# Sequence changes in a minibinder against an Alcanivoracaceae protein

The target is a transcription activator effector binding protein from Alcanivoracaceae.

Target sequence: MTEPRVVKQPGRIIAGIQIRTSNELEMRPDDARIPRLWQSFESEKLNEVIPDKAAGSPVYGVYTEYSNGVDGEYSVLAGVEVTDEAKVPEDYVTAVLNAGDYLVFEGQGQLDKIVPETWARVWAYFESADAPERTFETDYEIYESTDKVTLYVGIR

Starting binder sequence: SMIEKVKELLNKAADKAKEKYPGAEAPPDFLLKFRYVQSVLVRNEEEDNEEELEEAYRYLEEFYKKLN

All structures and binding effects described here are computed predictions rather than measurements.

## Glutamate 25 to asparagine, leucine 32 to glutamate

Binder Glu25 lies near the like-charged target Asp71, and Leu32 contacts target Pro116, Trp119 and Ala120. Together, the changes are predicted to be neutral. Asn25 hydrogen-bonds to Asp71, but Glu32 loses Trp119 and Ala120 and approaches target Glu117, possibly trading one repulsion for another. Only improvements are carried forward, so the starting binder remains the parent sequence.

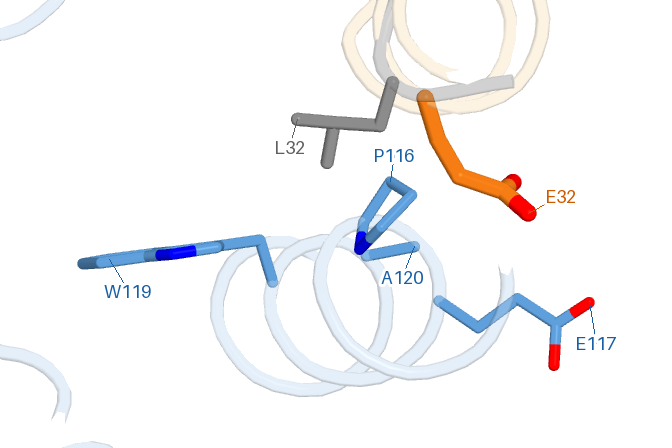
Leucine 32 to glutamate, with the old side chain gray, the new one orange, and target Pro116, Glu117, Trp119 and Ala120 blue. These views use one predicted model apiece and draw its polar contacts as dashes; the description keeps to bonds found in a majority of the models.

## Alanine 14 to leucine, leucine 31 to arginine, arginine 43 to histidine, glutamate 45 to proline

Binder Ala14 and Leu31 touch target Met27 and its neighbors, while Arg43 and Glu45 form salt bridges with target Asp112 and Arg36. Predicted binding is far weaker. No reliable binding pose emerges, so contacts cannot identify the cause.

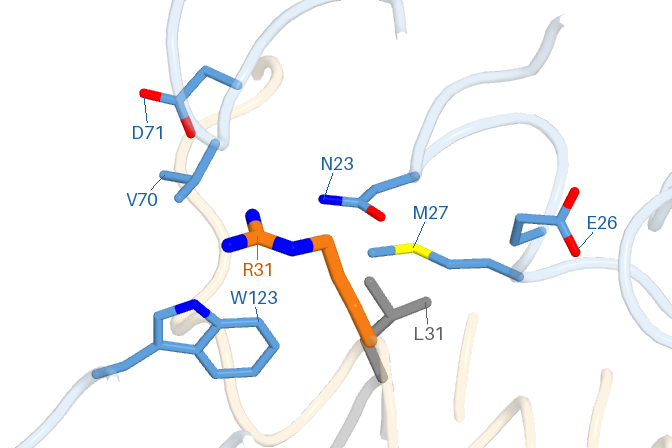
Leucine 31 to arginine, with target Asn23, Glu26 and Met27.

## Proline 28 to alanine, valine 42 to glutamate

In the binder's second helix, Pro28 rests on target Trp123, and Val42 on target Pro35 and Gln39. The calculation strongly disfavors this design and cannot place it with confidence. Lost nonpolar packing at either position may contribute.

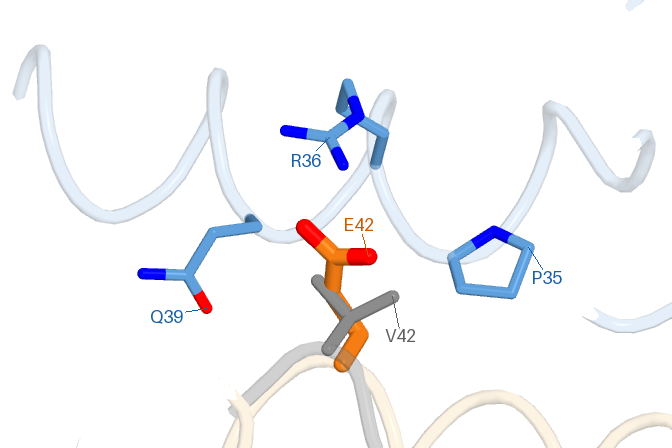
Valine 42 to glutamate, with target Pro35, Arg36 and Gln39.

## Leucine 32 to methionine, glutamine 38 to asparagine

Binder Leu32 covers target Pro116, Trp119 and Ala120, and Gln38 hydrogen-bonds to the backbone of target Glu26. The pair is predicted to boost binding and enters the parent sequence. Met32 reaches target Trp123 in place of Trp119, while Asn38 keeps the hydrogen bond and adds target Ala32. Flexible methionine, the shorter amide or both may fit better.

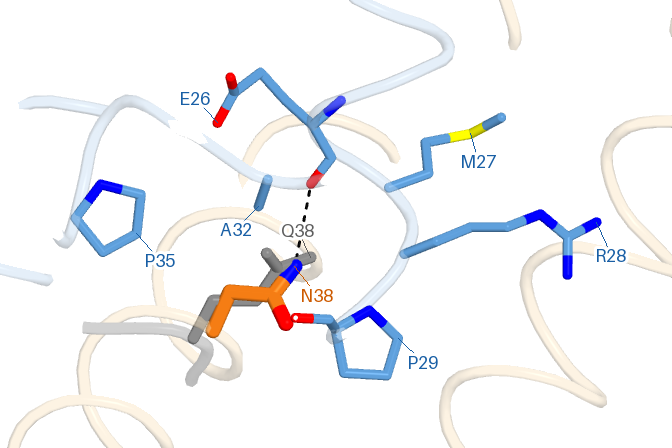
Glutamine 38 to asparagine, with target Glu26, Pro29 and Ala32.

## Aspartate 15 to valine

Asp15, in the binder's first helix, forms a salt bridge with target Arg28. The change is predicted to diminish binding sharply. Val15 makes no lasting contact, and binder Asn11 also loses its hydrogen bond to Arg28, suggesting that the charge pair anchors this helix.

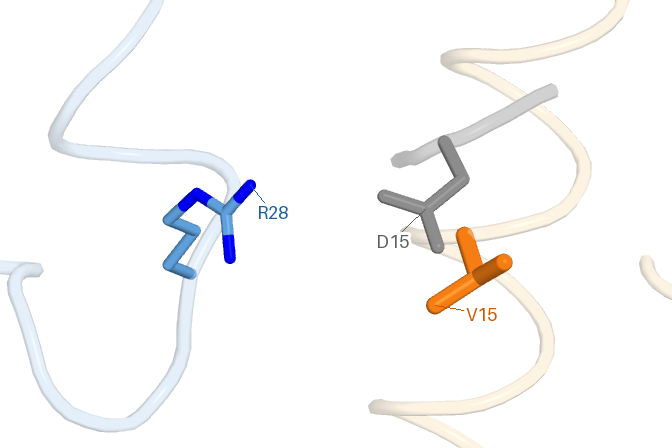
Aspartate 15 to valine, with target Arg28.

## Arginine 35 to glycine, asparagine 38 to leucine, glutamate 45 to histidine, glutamate 55 to threonine

Binder Arg35 and Asn38 hydrogen-bond to target Tyr63 and Glu26, while Glu45 and Glu55 pair with target Arg36 and Lys113. The combination is predicted to be highly deleterious. Leu38 touches target Pro29 and Ala32, but the other new residues disengage. The lost polar interactions probably matter, although their effects cannot be separated.

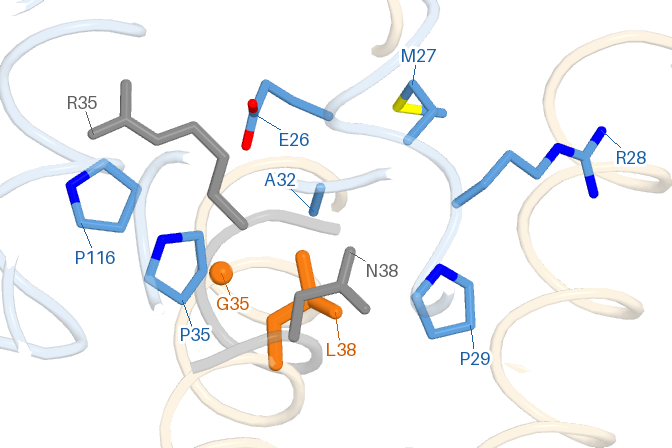
Asparagine 38 to leucine and arginine 35 to glycine, with target Glu26, Pro29, Ala32 and Pro116.

## Arginine 43 to lysine

Arg43, late in the binder's second helix, pairs with target Asp112. Predicted binding is stronger with lysine, and this design becomes the parent sequence. The salt bridge persists, and binder Arg35, Ser39 and Tyr59 gain contacts with target Glu141, Asp112 and Lys113, respectively. The smaller charged group may let neighboring residues settle closer.

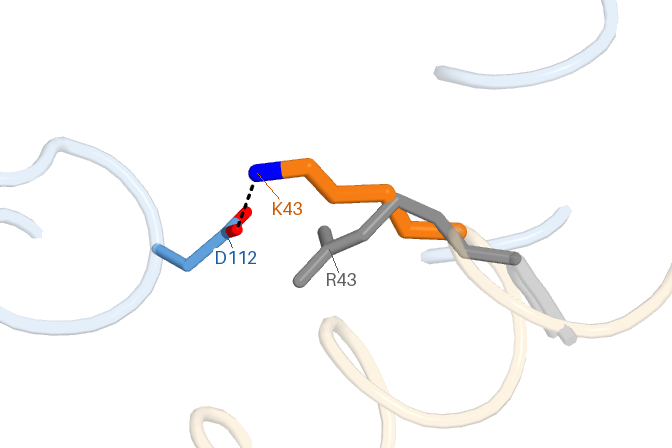
Arginine 43 to lysine, with target Asp112.

## Lysine 43 to tyrosine

Binder Lys43 now supplies the salt bridge to target Asp112. Tyrosine is disfavored by the calculation. It hydrogen-bonds instead to target Glu42 and the Gln39 backbone, which apparently does not make up for the charge pair.

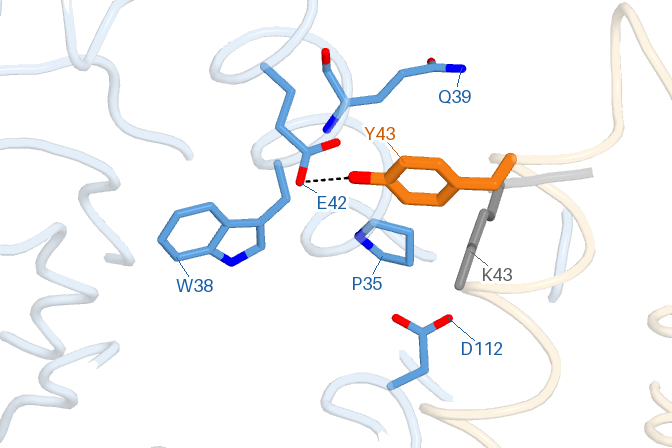
Lysine 43 to tyrosine, with target Gln39, Glu42 and Asp112.

## Proline 28 to valine

Binder Pro28 lies against target Trp123. This change is predicted to diminish binding. Valine touches the same ring, so the contacts leave the result unexplained.

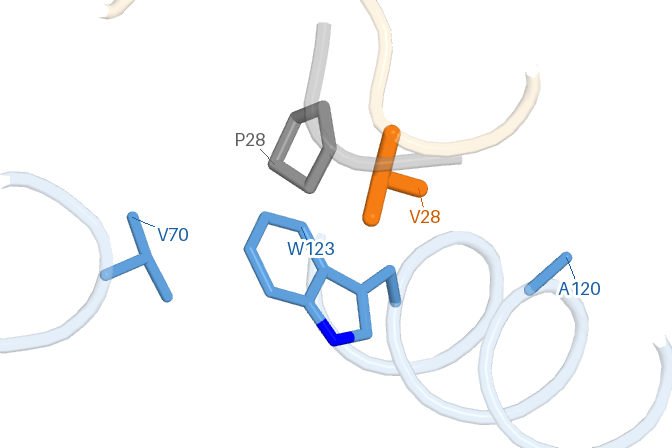
Proline 28 to valine, with target Val70, Ala120 and Trp123.

## Leucine 10 to alanine

Leu10, in the binder's first helix, contacts target Pro29. Predicted binding is essentially unchanged, and the parent sequence stands. Alanine still reaches Pro29, suggesting that a large side chain is unnecessary here.

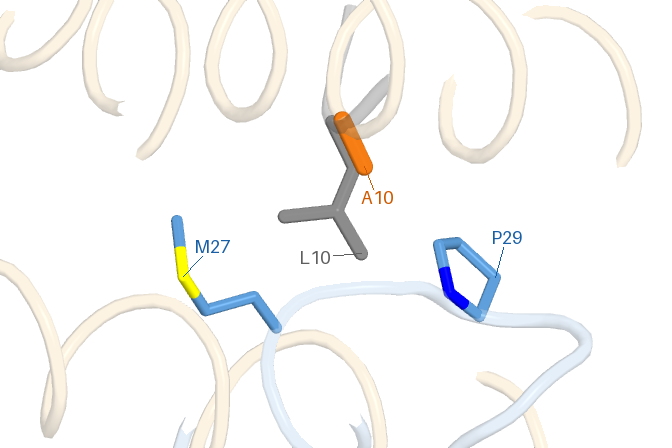
Leucine 10 to alanine, with target Met27 and Pro29.

## Alanine 26 to isoleucine

Ala26 sits in a binder loop without a persistent target contact. The change is predicted to be neutral and is not retained. Ile26 reaches target Met27 as binder Ala14 loses it, so gain and loss may cancel.

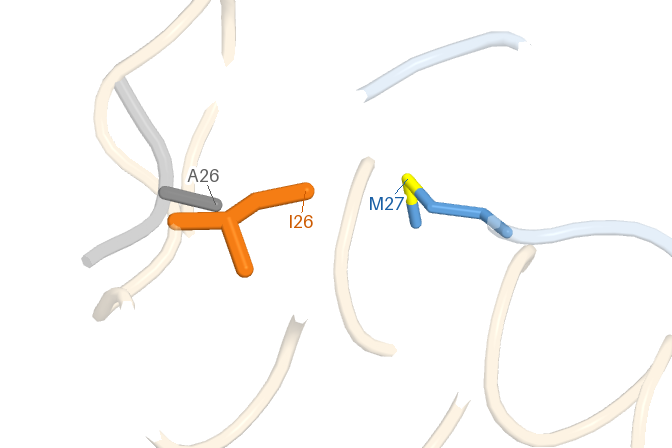
Alanine 26 to isoleucine, with target Met27.

## Arginine 35 to leucine, glutamate 45 to isoleucine

Binder Arg35 touches target Ile34 and Pro116, hydrogen-bonds to Tyr63 and pairs with Glu141; binder Glu45 pairs with target Arg36. Predicted binding is weaker. Leu35 touches only target Glu26 and Ile45 disengages, consistent with nonpolar residues being poor substitutes at one or both sites.

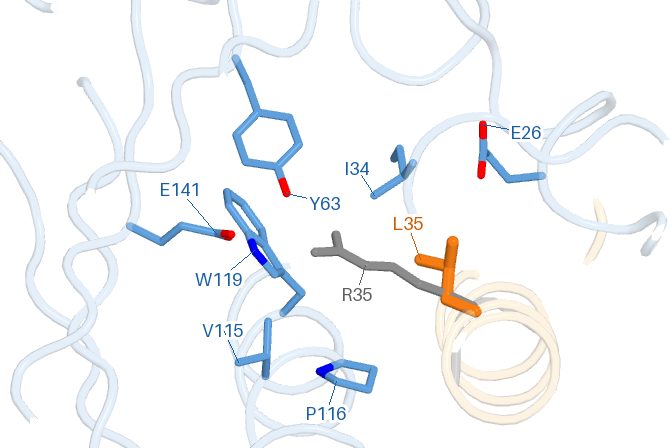
Arginine 35 to leucine, with target Glu26, Ile34, Tyr63 and Glu141.

## Aspartate 15 to tryptophan

Binder Asp15 offsets the charge of target Arg28. The calculation strongly disfavors tryptophan. Like valine, it finds no stable partner, and binder Asn11 again loses its hydrogen bond to Arg28. The shared result points to the missing carboxylate more than to size.

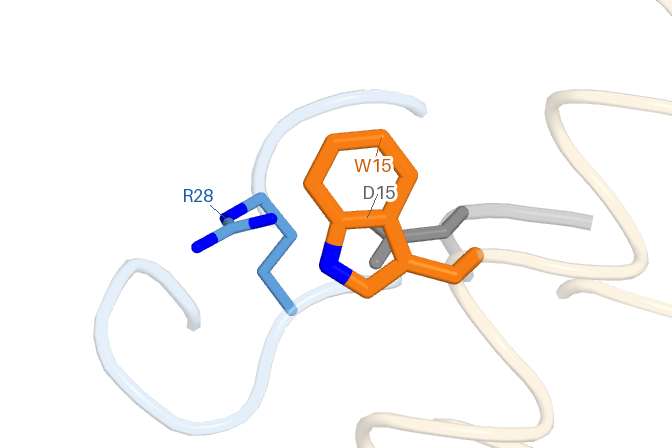
Aspartate 15 to tryptophan, with target Arg28.

## Serine 39 to alanine, valine 40 to isoleucine

Binder Ser39 hydrogen-bonds to target Asp112, which Val40 only grazes. The calculation shows no clear preference, so the parent sequence stays. Ala39 gives up the hydrogen bond, while Ile40 sits more fully against Asp112, perhaps compensating.

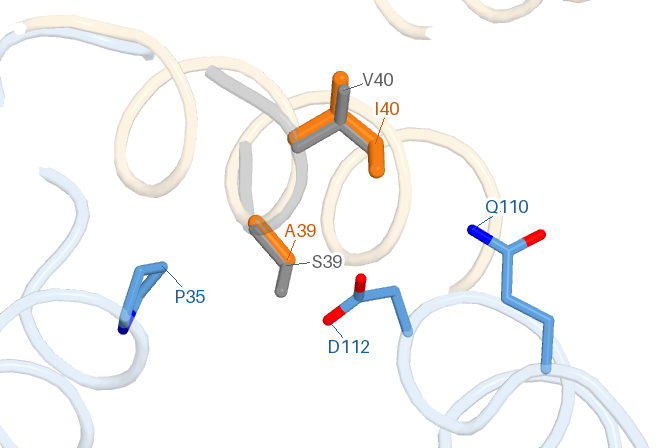
Serine 39 to alanine and valine 40 to isoleucine, with target Pro35, Gln110 and Asp112.

## Asparagine 38 to tyrosine

Binder Asn38 bonds to the backbone of target Glu26 and touches Ala32. Predicted binding is much weaker, and the binder's placement becomes uncertain. The aromatic ring may be too bulky for a site that accommodates amides.

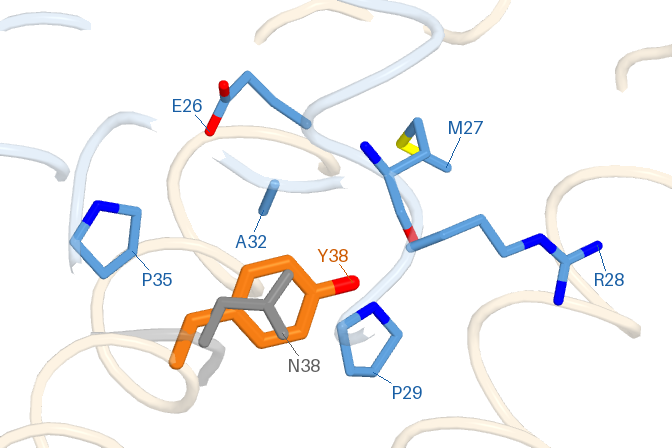
Asparagine 38 to tyrosine, with target Glu26, Pro29 and Ala32.

## Leucine 10 to histidine, alanine 14 to isoleucine, methionine 32 to phenylalanine, asparagine 38 to leucine

Binder Leu10, Ala14 and Asn38 line the target segment from Glu26 to Ala32, while Met32 covers target Pro116, Trp119, Ala120 and Trp123. The set is predicted to be deleterious. Ile14 and Phe32 keep their predecessors' partners, and His10 bonds to the target Met27 backbone. Leu38 loses the Glu26 hydrogen bond, a plausible cause that this design does not isolate.

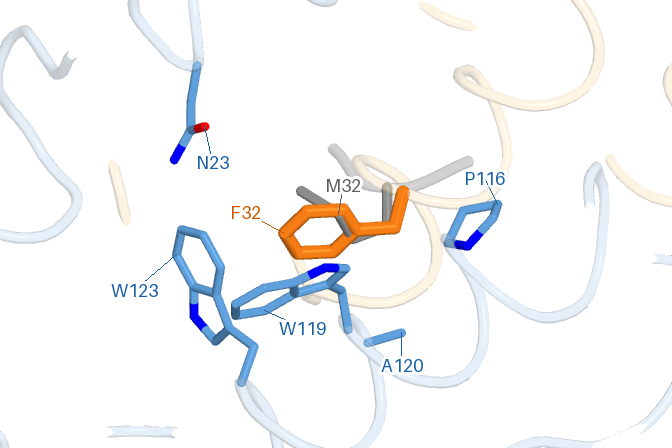
Methionine 32 to phenylalanine, with target Pro116, Trp119, Ala120 and Trp123.

## Asparagine 11 to aspartate, lysine 18 to methionine, leucine 31 to arginine, methionine 32 to leucine

Binder Asn11 bonds to target Arg28, and Lys18 to target Glu24. Leu31 touches target Asn23 and Met27, and Met32 the patch around target Trp119. The calculation disfavors this design. Asp11 gains a salt bridge to Arg28, but Met18 loses Glu24, Arg31 loses Met27, and Leu32 retains only Trp119. Together, these losses probably outweigh the gains.

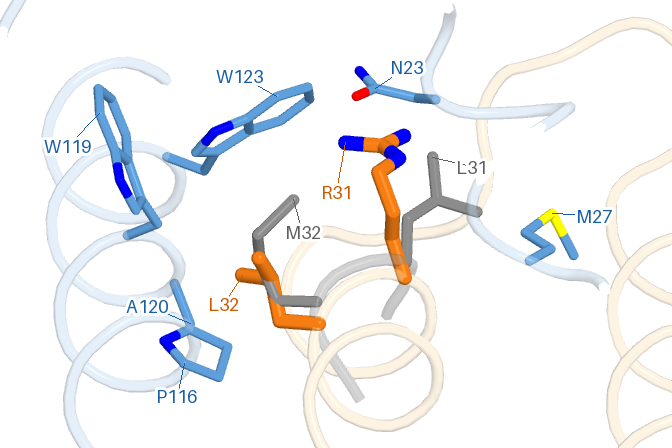
Methionine 32 to leucine and leucine 31 to arginine, with target Asn23, Met27, Trp119 and Trp123.

## Phenylalanine 34 to isoleucine

Phe34, in the binder's second helix, rests on target Met27. The change is predicted to diminish binding. Ile34 still touches Met27, but binder Ala14, Arg35 and Ser39 lose interactions with target Met27, Glu141 and Asp112, respectively. The ring may help position the wider interface.

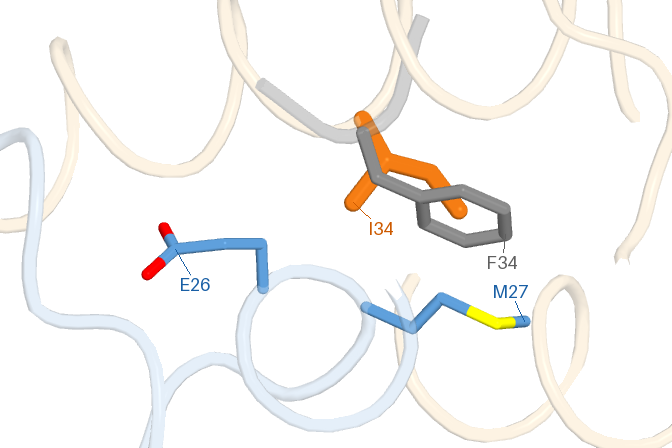
Phenylalanine 34 to isoleucine, with target Glu26 and Met27.

## Alanine 26 to isoleucine, proline 28 to valine, serine 39 to alanine, leucine 41 to alanine

Binder Ala26 has no regular partner, Pro28 touches target Trp123, Ser39 bonds to target Asp112, and Leu41 grazes target Pro29. Predicted binding is far stronger, and all four changes are kept. Ile26 contacts target Met27, Val28 and Ala39 rest on Trp123 and Asp112, and Ala41 stands clear. Binder Asn38 gains contacts with target Arg28 and Pro29.

Trimming Leu41 may let that target loop approach Asn38, but this change is never tested alone. Earlier, Ile26 alone and Ala39 with Ile40 are predicted to be neutral, and Val28 alone deleterious, so the benefit may depend on the combination.

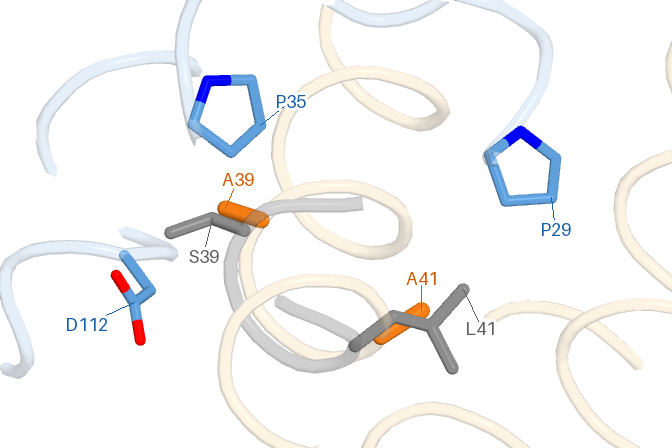
Serine 39 to alanine and leucine 41 to alanine, with target Pro29, Pro35 and Asp112.

## Final sequence and predicted preferences

The last design is the best overall, with predicted binding far stronger than at the start. It carries Ile26, Val28, Met32, Asn38, Ala39, Ala41 and Lys43.

Final binder sequence: SMIEKVKELLNKAADKAKEKYPGAEIPVDFLMKFRYVNAVAVKNEEEDNEEELEEAYRYLEEFYKKLN

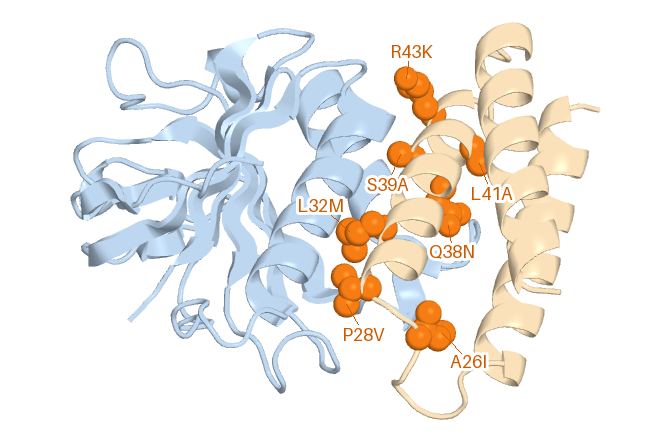
The final complex, with the target pale blue, the binder pale orange, and side chains that differ from the start as orange spheres.

The predictions favor complementary charges: aspartate at binder position 15 for target Arg28, and lysine at 43 for target Asp112. Combined changes also support keeping binder Arg35 for target Tyr63 and binder Glu45 for target Arg36. At position 38, a compact amide that bonds to the target backbone appears to suit the site.

Nonpolar contacts complete the modelled interface. Binder Ile26, Leu31 and Phe34 gather around target Met27, while Val28 and Met32 cover the target helix bearing Trp119 and Trp123. Alanines at 39 and 41 are favored together with Ile26 and Val28.

The calculations argue against hydrophobic residues at 15, tyrosine at 38 or 43, isoleucine at 34, and valine at 28 on its own. Designs containing arginine at 31 or leucine at 38 are also disfavored, although neither change is tested in isolation.